The surface covered by this minibinder lay on a glycosyltransferase from Bradyrhizobium. One part was a largely nonpolar helical patch formed by the target's Phe84, His106, Leu107, Ala110 and Leu111. The other centred on its Trp136 and Tyr137, with Trp125, Arg126, Leu128 and Arg131 around them.

Target sequence: MTAWEDRLEQRLGAHDRFRVGLVWAGNPDHKNDHNRSMTLHTLAPLLDCDAQFVSLQKGVRDQDRAFLAERRDIVDLTEHLTDFSETAALISCLDLVITIDTSVAHLAGALAAPVWTLLPFNPDWRWLLERDDSPWYRSMRLFRQTTRGDWASVVEEVRRELEKQVTD

Starting binder sequence: MIELIVKFVKLLMKALGIYDEDEPGDIELLLELKVEQDKEAAKDKEFQKDILKYMPDEIKEELEEVIKEINN

In silico complex, binder last:
């Protein structure tokens, strides 16, 4: 049993529920940050699903800090994510990663871990335009804005798809 | 041959923006994982053709040279 398996078992109990890792914002200094990132409040409807949610969000923005701190439905152990190998180990303990277009999407994809990547209306060219899969990562599924800036519709679609996964 | 496969994967990672990401990451770990994931595909001519189709122009020329060497 790895250190991350022990850590998650201590906080979540035995792995008998679906575990989802979450990333909702990238580096605020990234030139495309305003398009690819959302607030935790915007993502929050996803938390109504019958799953255990674990934050993969290193560096929580000021606007999300209070909201995250008061939530009891997201586990934040990100103080232990001291390098990318720790993030990889955590991802390997999860059933699904749901992330915006950040390095975590690429890490989950390179691990062949199940990952759903949320894309803005005009995504980076690497995600192409009219497909829900990625030629770069076989385990990745894409969820795209159909209206510029409309994360709420994307989150609702993701919520419905996640409900299907958790209704074993 | 392994050096050529690593070079191929490095170009893919550059095209994916991994080297240019402003978010911290262990590039070496990603390279190791991606090389293991793609090492057989890098030698497959259909995969090579498919990847070149999507590659941005600034990377395509260098990738074509690596592919020529892999196929020799």
């Amino acid at each position: 049993m790895t250190a991350w398996e022990d850590r998650l078992e201590q906080r979540l109990g035995a792995h008998d529920r679906f575990r989802v890792g979450l990333v909702w914002a990238g580096n605020p200094d990234h030139k495309n940050d305003h398009n690819r990132s959302m607030t935790l409040h915007t993502l929050a409807p996803l938390l109504d699903c019958d799953a255990q949610f674990v934050s993969l969000q290193k560096g929580v923005r000021d606007q999300d800090r209070a909201f995250l701190a008061e939530r009891r439905d997201i586990v934040d152990l990100t103080e232990h994510l001291t390098d990318f190998s720790e993030t990889a180990a955590l991802i390997s303990c999860l059933d699904l990663v749901i992330t915006i277009d950040t390095s975590v999407a690429h890490l989950a994809g390179a691990l062949a871990a199940p990952v759903w990547t949320l894309l803005p209306f005009n995504p980076d060219w690497r995600w192409l335009l009219e497909r829900d899969d990625s030629p770069w990562y076989r385990s990745m599924r894409l969820f795209r804005q159909t209206t510029r800036g409309d994360w709420a519709s994307v989150v609702e679609e993701v919520r419905r798809e996640l409900e299907k996964q958790v209704t074993d | 041959m392994i050096e050529l496969i690593v070079k191929f994967v490095k170009l893919l990672m550059k095209a994916l923006g991994i080297y240019d990401e402003d978010e911290p990451g262990d590039i070496e770990l990603l390279l190791e994982l991606k090389v293991e994931q793609d090492k057989e595909a890098a030698k497959d001519k259909e995969f090579q053709k498919d990847i070149l189709k999507y590659m941005p122009d600034e990377i395509k020329e260098e990738l074509e040279e690596v592919i020529k060497e892999i196929n020799n």

All structures and effects described here were computed, and none was confirmed by experiment. Each mutant was made from the parent sequence, meaning the best design up to that point, and compared with it. Residues numbered above 72 belong to the target, and the rest to the binder unless marked otherwise.

Relative to the parent sequence, glutamate in place of Asp26 did not appreciably alter the predicted association. Both side chains lay against the target's Phe84 from helix 2, so the extra methylene apparently added little. The binder's Glu21 gained a hydrogen bond to the target's His30, but the parent sequence was kept.

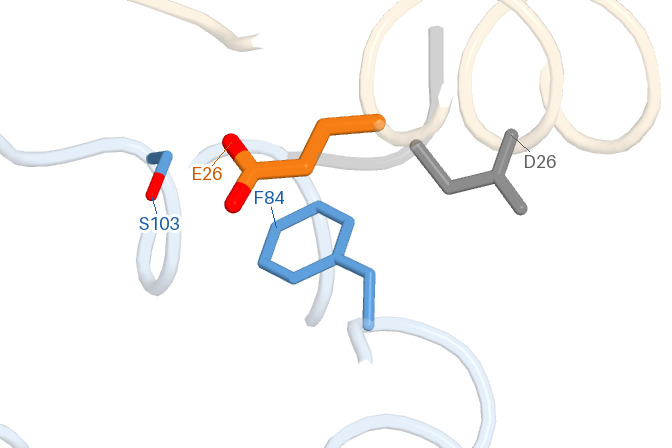
Glutamate in place of Asp26 near the target's Phe84 and Ser103, with the old side chain gray, the new one orange and target residues blue. Only one of the repeated predictions is pictured each time, with dashes for its possible hydrogen bonds; the text goes by what most predictions agree on, which may be fewer bonds.

It seemed that methionine in place of Leu12, aspartate in place of Leu16, asparagine in place of Leu33 and leucine in place of Met55 were together unfavorable to predicted binding. The mutant could not be placed reliably on the target. Leu16 had nestled among the target's His106, Arg126, Trp136 and Tyr137, and Leu33 against Ala110 and Leu111. Polar groups at these sheltered positions were plausibly costly, though no substitution was isolated.

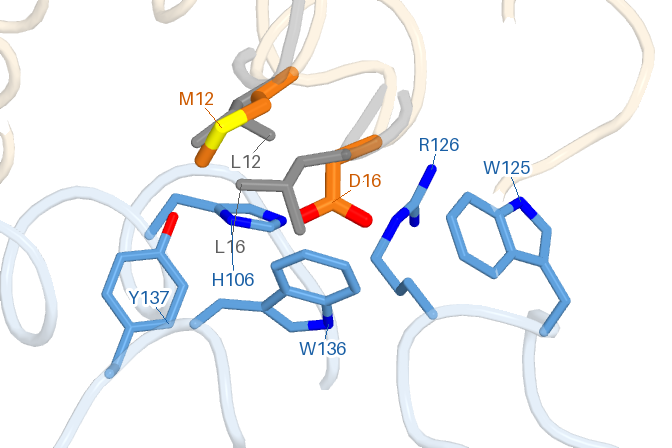
Aspartate in place of Leu16 and methionine in place of Leu12, laid onto the earlier pose near the target's His106, Arg126, Trp136 and Tyr137.

The computed outcome of alanine in place of Leu33 with asparagine in place of Gln37 was a more stable complex. Ala33 still met the target's Ala110 and Leu111. Asn37 kept a hydrogen bond to the Ala110 backbone, gave up the one to Gly109, and reached Ala112 and Arg138. Asp38 now formed a salt bridge with Arg138 and Ala41 rested against it, while Leu16 and Ile18 lost His106. The shorter side chains may have let helix 2 settle closer. This pair was carried forward.

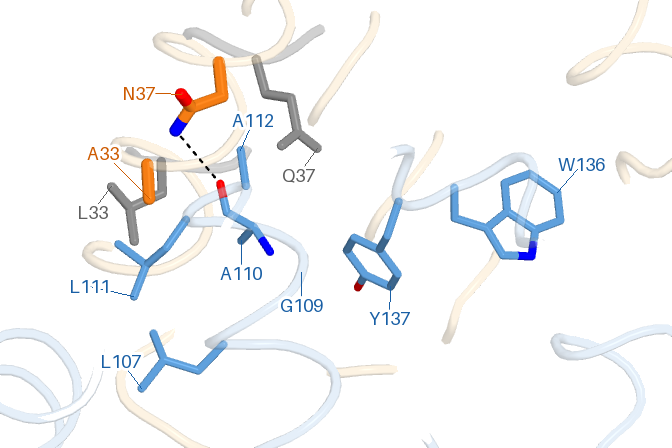
Asparagine in place of Gln37 and alanine in place of Leu33, near the target's Ala110, Leu111 and Ala112.

Serine in place of Ala15 weakened the modelled association relative to the parent sequence, leaving no dependable pose. Ala15 had only grazed the target's Trp125, so contacts did not explain the loss. Serine is a poorer helix former than alanine and may have unsettled helix 1.

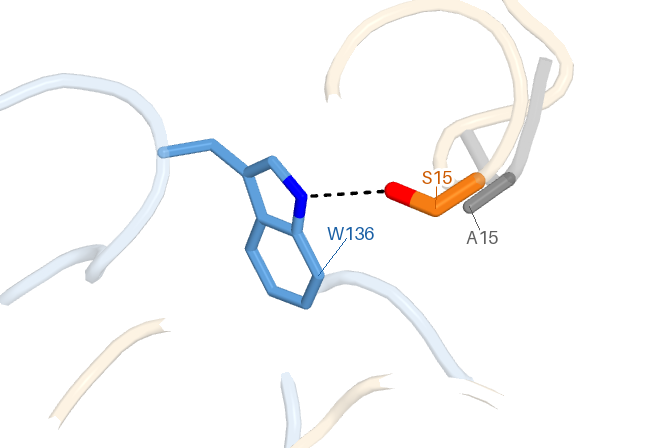
Serine in place of Ala15, near the target's Trp136.

Isoleucine in place of Ala15, phenylalanine in place of Leu29, arginine in place of Lys34 and phenylalanine in place of Asp50 appeared, as a set, highly unfavorable to predicted binding. No reliable pose emerged. Leu29 had covered the target's Phe84 and Ser85, Lys34 had hydrogen-bonded to the Trp136 backbone, and Asp50 had paired with Arg131. Every replacement was bulkier, and Phe50 could not form a salt bridge, so either crowding or lost charge pairing could have contributed.

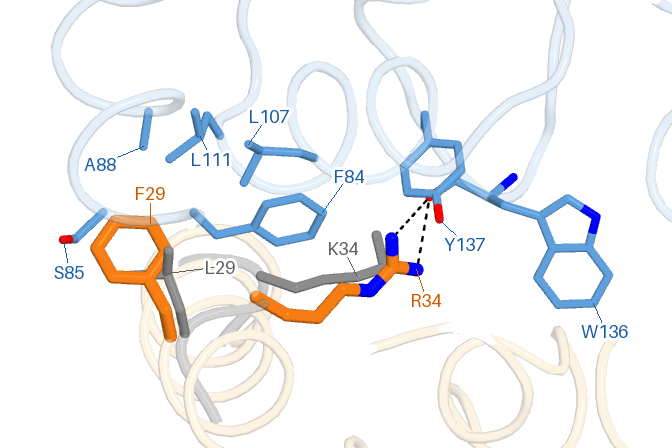
Phenylalanine in place of Leu29 and arginine in place of Lys34, near the target's Phe84, Ser85, Trp136 and Tyr137.

The predicted outcome of glutamine in place of Asn37 with methionine in place of Phe47 was a greatly destabilized complex. Its arrangement was uncertain. Asn37 had linked the target's Ala110, Ala112 and Arg138, whereas Phe47 had only brushed Pro135. Glutamine had been accommodated in the starting design, so either it suited the Ala33 background less well or the ring at 47 mattered beyond its target contact.

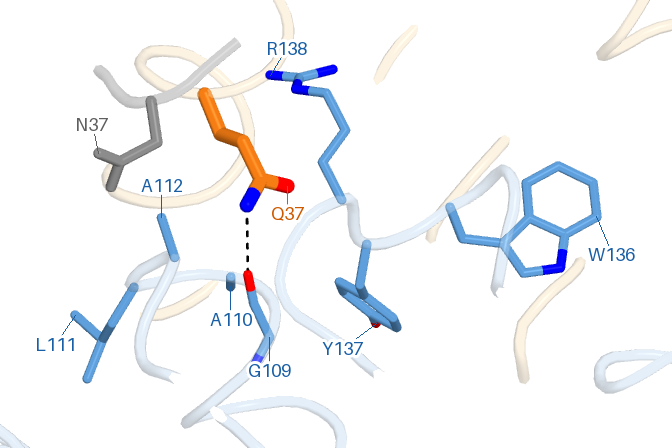
Glutamine in place of Asn37, near the target's Ala110, Ala112 and Arg138.

Compared with the parent sequence, aspartate in place of Lys34 sharply weakened the predicted association, and the binder found no trustworthy placement. Lysine had laid its long chain along the target's Ala110 and Tyr137 and hydrogen-bonded to the backbone of Trp136. Aspartate is short and cannot donate a hydrogen bond to a carbonyl, which probably explained the damage from this single substitution.

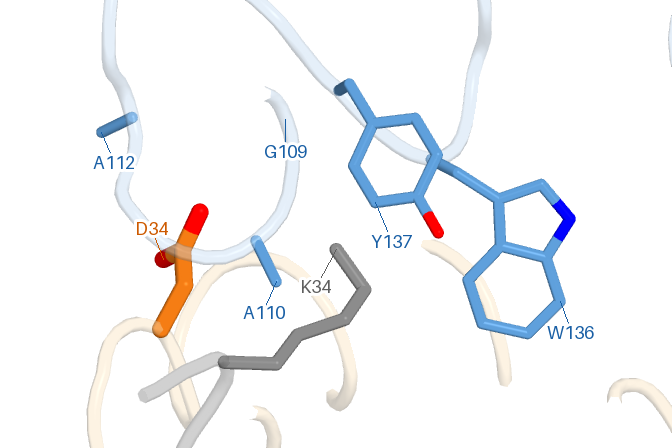
Aspartate in place of Lys34, near the target's Ala110, Trp136 and Tyr137.

It seemed that isoleucine in place of Leu12 was favorable to modelled binding. Leu12 had no persistent target contact in the parent sequence, while Ile12 lightly touched the target's Trp136, and Asp50 came to rest on Pro135. These modest changes explained the gain only partly; the different branching may have adjusted packing between the binder's helices. Ile12 was retained.

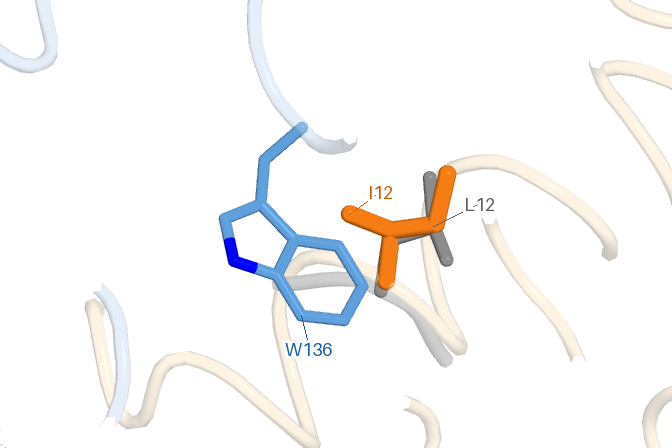
Isoleucine in place of Leu12, near the target's Trp136.

The computed outcome of histidine in place of Asp22 was a stabilized complex. The aspartate, in the loop before helix 2, had made no lasting contact, but the imidazole lay against the target's Phe84 and Ser103. A ring with polar nitrogens plausibly suited this mix of aromatic and hydroxyl neighbours. Ile12 also settled onto Trp136, and Glu21 formed a salt bridge with Arg126. His22 joined the parent sequence.

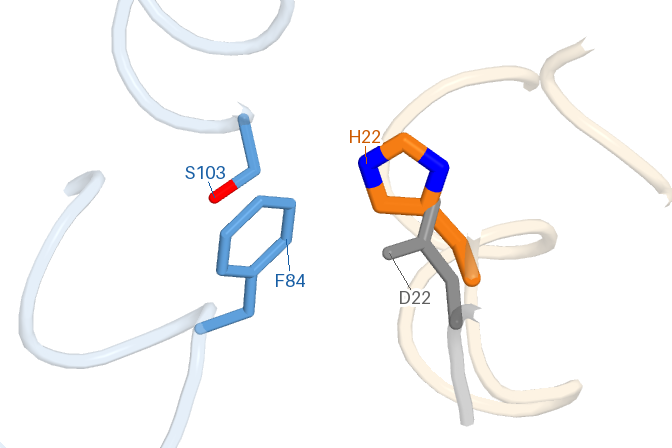
Histidine in place of Asp22, near the target's Phe84 and Ser103.

Relative to the parent sequence, tyrosine in place of Leu30 with glycine in place of Phe47 greatly weakened the predicted association. Leu30 had fitted against the target's Phe84 and Leu107, and Phe47 against Arg138. The binder took a different pose in which neither new residue held a contact. Tyrosine may have been too large for the leucine's niche, and glycine may have loosened helix 3.

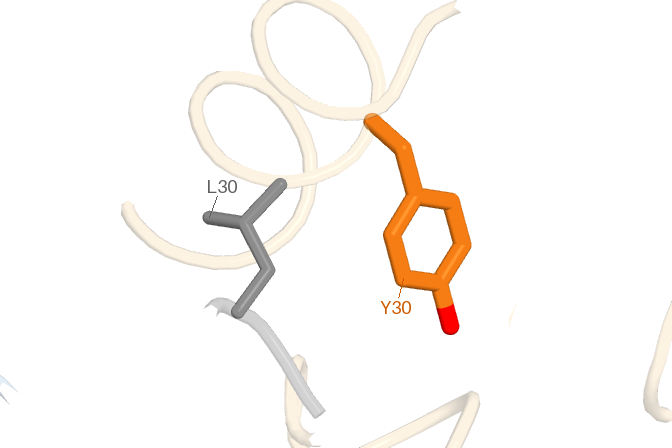
Tyrosine in place of Leu30, with the old binder laid onto the new pose and no target residue close enough to be drawn.

Aspartate in place of Glu21, lysine in place of His22, leucine in place of Ala41 and isoleucine in place of Tyr54 seemed jointly very unfavorable to predicted binding. Asp21 lost the salt bridge to the target's Arg126, and Lys22 left Phe84 and scarcely reached Ser103. Leu41 and Ile54 kept their predecessors' partners, yet the salt bridges from Asp38 to Arg138 and from Asp50 to Arg131 disappeared. Preserved packing apparently could not offset the loosened polar rim.

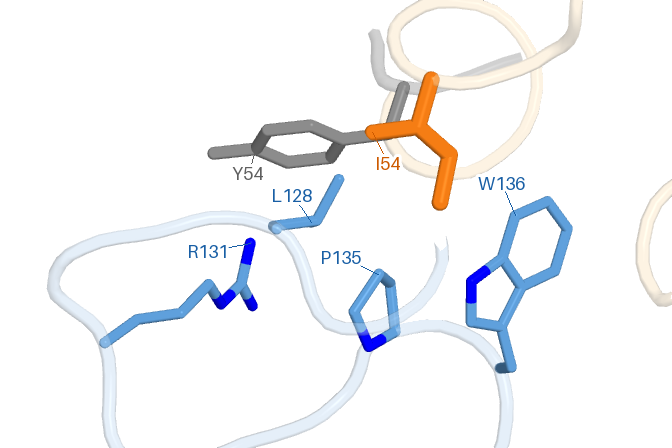
Isoleucine in place of Tyr54, near the target's Leu128, Arg131, Pro135 and Trp136.

The modelled outcome of valine in place of Ile12, glycine in place of Leu30, isoleucine in place of Ala41 and methionine in place of Tyr54 was severe destabilization of the complex. No pose was convincing. Gly30 had no side chain to offer the target's Phe84 and Leu107, and Met54 lacked the ring that had covered Leu128, Pro135 and Trp136. Lost nonpolar surface was a likely cause, though blame could not be apportioned.

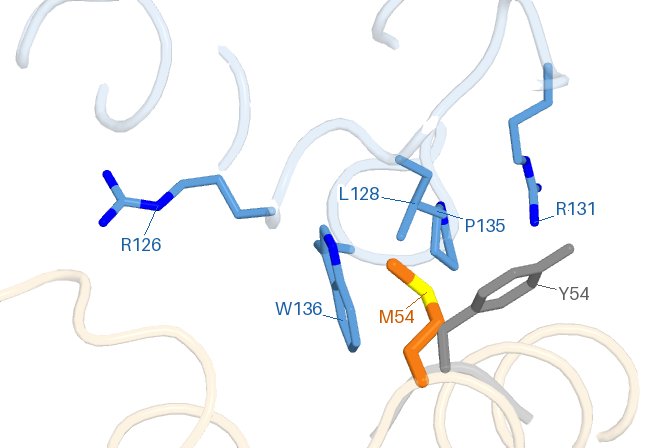
Methionine in place of Tyr54, laid onto the earlier pose near the target's Leu128, Pro135 and Trp136.

Against the parent sequence, leucine in place of Ile18, glutamate in place of Asp26, lysine in place of Glu32 and tyrosine in place of Phe47 together strengthened the predicted association. Tyr47 stayed on the target's Arg138 and added a hydrogen bond to the Pro135 backbone, while His22 gained one to Ser103. Leu18 and Glu26 met His106 and Phe84 as their predecessors had, Lys32 stayed clear of the target, and Asp50 left Pro135. The new hydroxyl was an appealing explanation, but it was not tested alone. All four substitutions were carried forward.

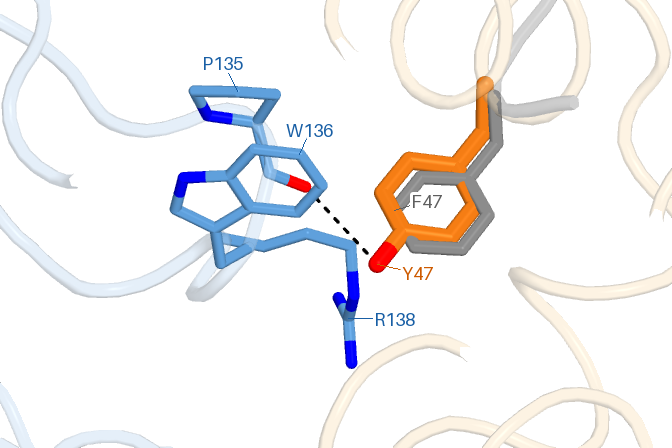
Tyrosine in place of Phe47, near the target's Pro135, Trp136 and Arg138.

It seemed that glutamine in place of Leu30 was unfavorable to computed binding. Gln30 still touched the target's Phe84 but traded Leu107 for Ala110. Leu29 slipped off Phe84 and His22 lost its bond to Ser103, although Lys34 gained a backbone hydrogen bond with Ala110. Together with the tyrosine and glycine mutants, this suggested that the site preferred a medium-sized aliphatic side chain.

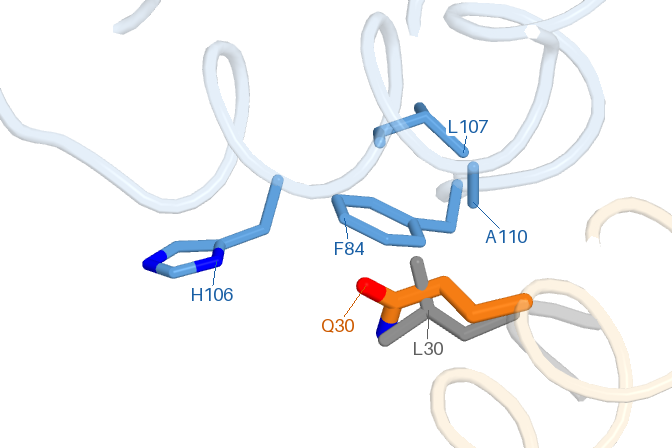
Glutamine in place of Leu30, near the target's Phe84, Leu107 and Ala110.

The predicted outcome of tyrosine in place of Glu26, tyrosine in place of Leu29, phenylalanine in place of Tyr47 and glutamate in place of Asp50 was a far less stable complex. Tyr26 hydrogen-bonded to the target's backbone at Ser103 and Leu107, Tyr29 reached Ala88 and Leu107, and Glu50 kept the salt bridge to Arg131. However, His22, Tyr29 and Leu30 all lost Phe84, and Phe47 lacked the bond to Pro135. The new rings may have displaced better-fitting contacts.

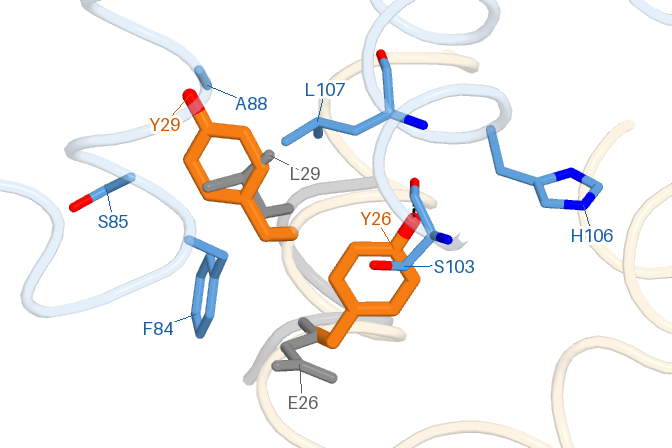
Tyrosine in place of both Leu29 and Glu26, near the target's Phe84, Ala88, Ser103 and Leu107.

Relative to the parent sequence, threonine in place of Leu18, asparagine in place of Glu21, methionine in place of Leu29 and serine in place of Tyr54 greatly weakened the modelled association. The pose shifted, and none of the new residues engaged the target steadily. Their predecessors had held the target's His106, Arg126, Phe84 and Trp136, respectively, so support was probably withdrawn across the whole site at once.

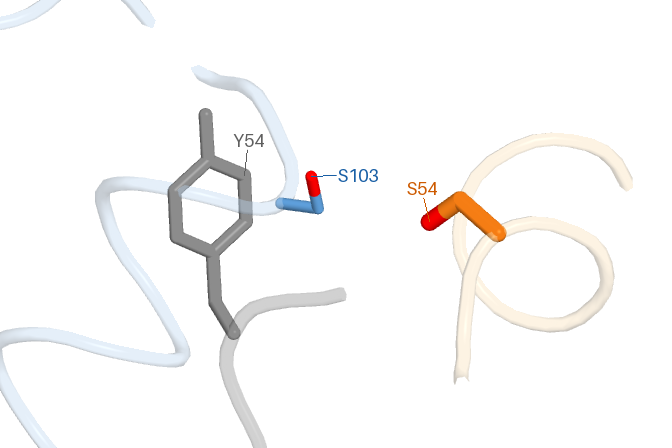
Serine in place of Tyr54, with the old binder laid onto the new pose and the target's Ser103 drawn.

The best design overall carried Ile12, Leu18, His22, Glu26, Lys32, Ala33, Asn37 and Tyr47. It was predicted to bind far better than the starting design, with a confidently modelled interface.

Final binder sequence: MIELIVKFVKLIMKALGLYDEHEPGEIELLLKAKVENDKEAAKDKEYQKDILKYMPDEIKEELEEVIKEINN

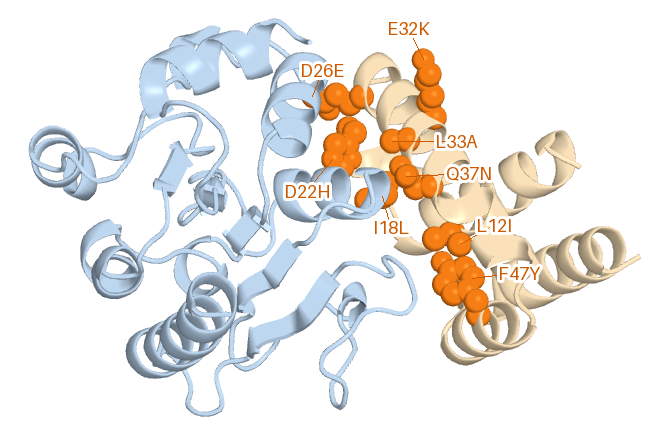
The whole final complex, with the target pale blue, the binder pale orange and side chains that differ from the start as orange spheres.

The predictions favored close nonpolar cover on both parts of this surface. Around the target's Phe84, that meant leucines at binder positions 29 and 30 and a histidine at 22 that also reached Ser103. Around Trp136, it meant Ile12, Leu16, Ile51 and Tyr54. Between them, they favored compact Ala33 and Asn37, supported as a pair, and a long hydrogen-bond donor at 34 facing the target's backbone. At the rim, the favored design matched Glu21, Asp38 and Asp50 to the target's Arg126, Arg138 and Arg131, and bonded Tyr47 to Pro135.

The clearest things to avoid, each predicted to be harmful on its own, were aspartate at 34, glutamine at 30 and serine at 15. Mutants with aromatic rings at 29 or 30, glycine in the helices, or no tyrosine at 54 also fared poorly in the predictions, though only ever alongside other substitutions.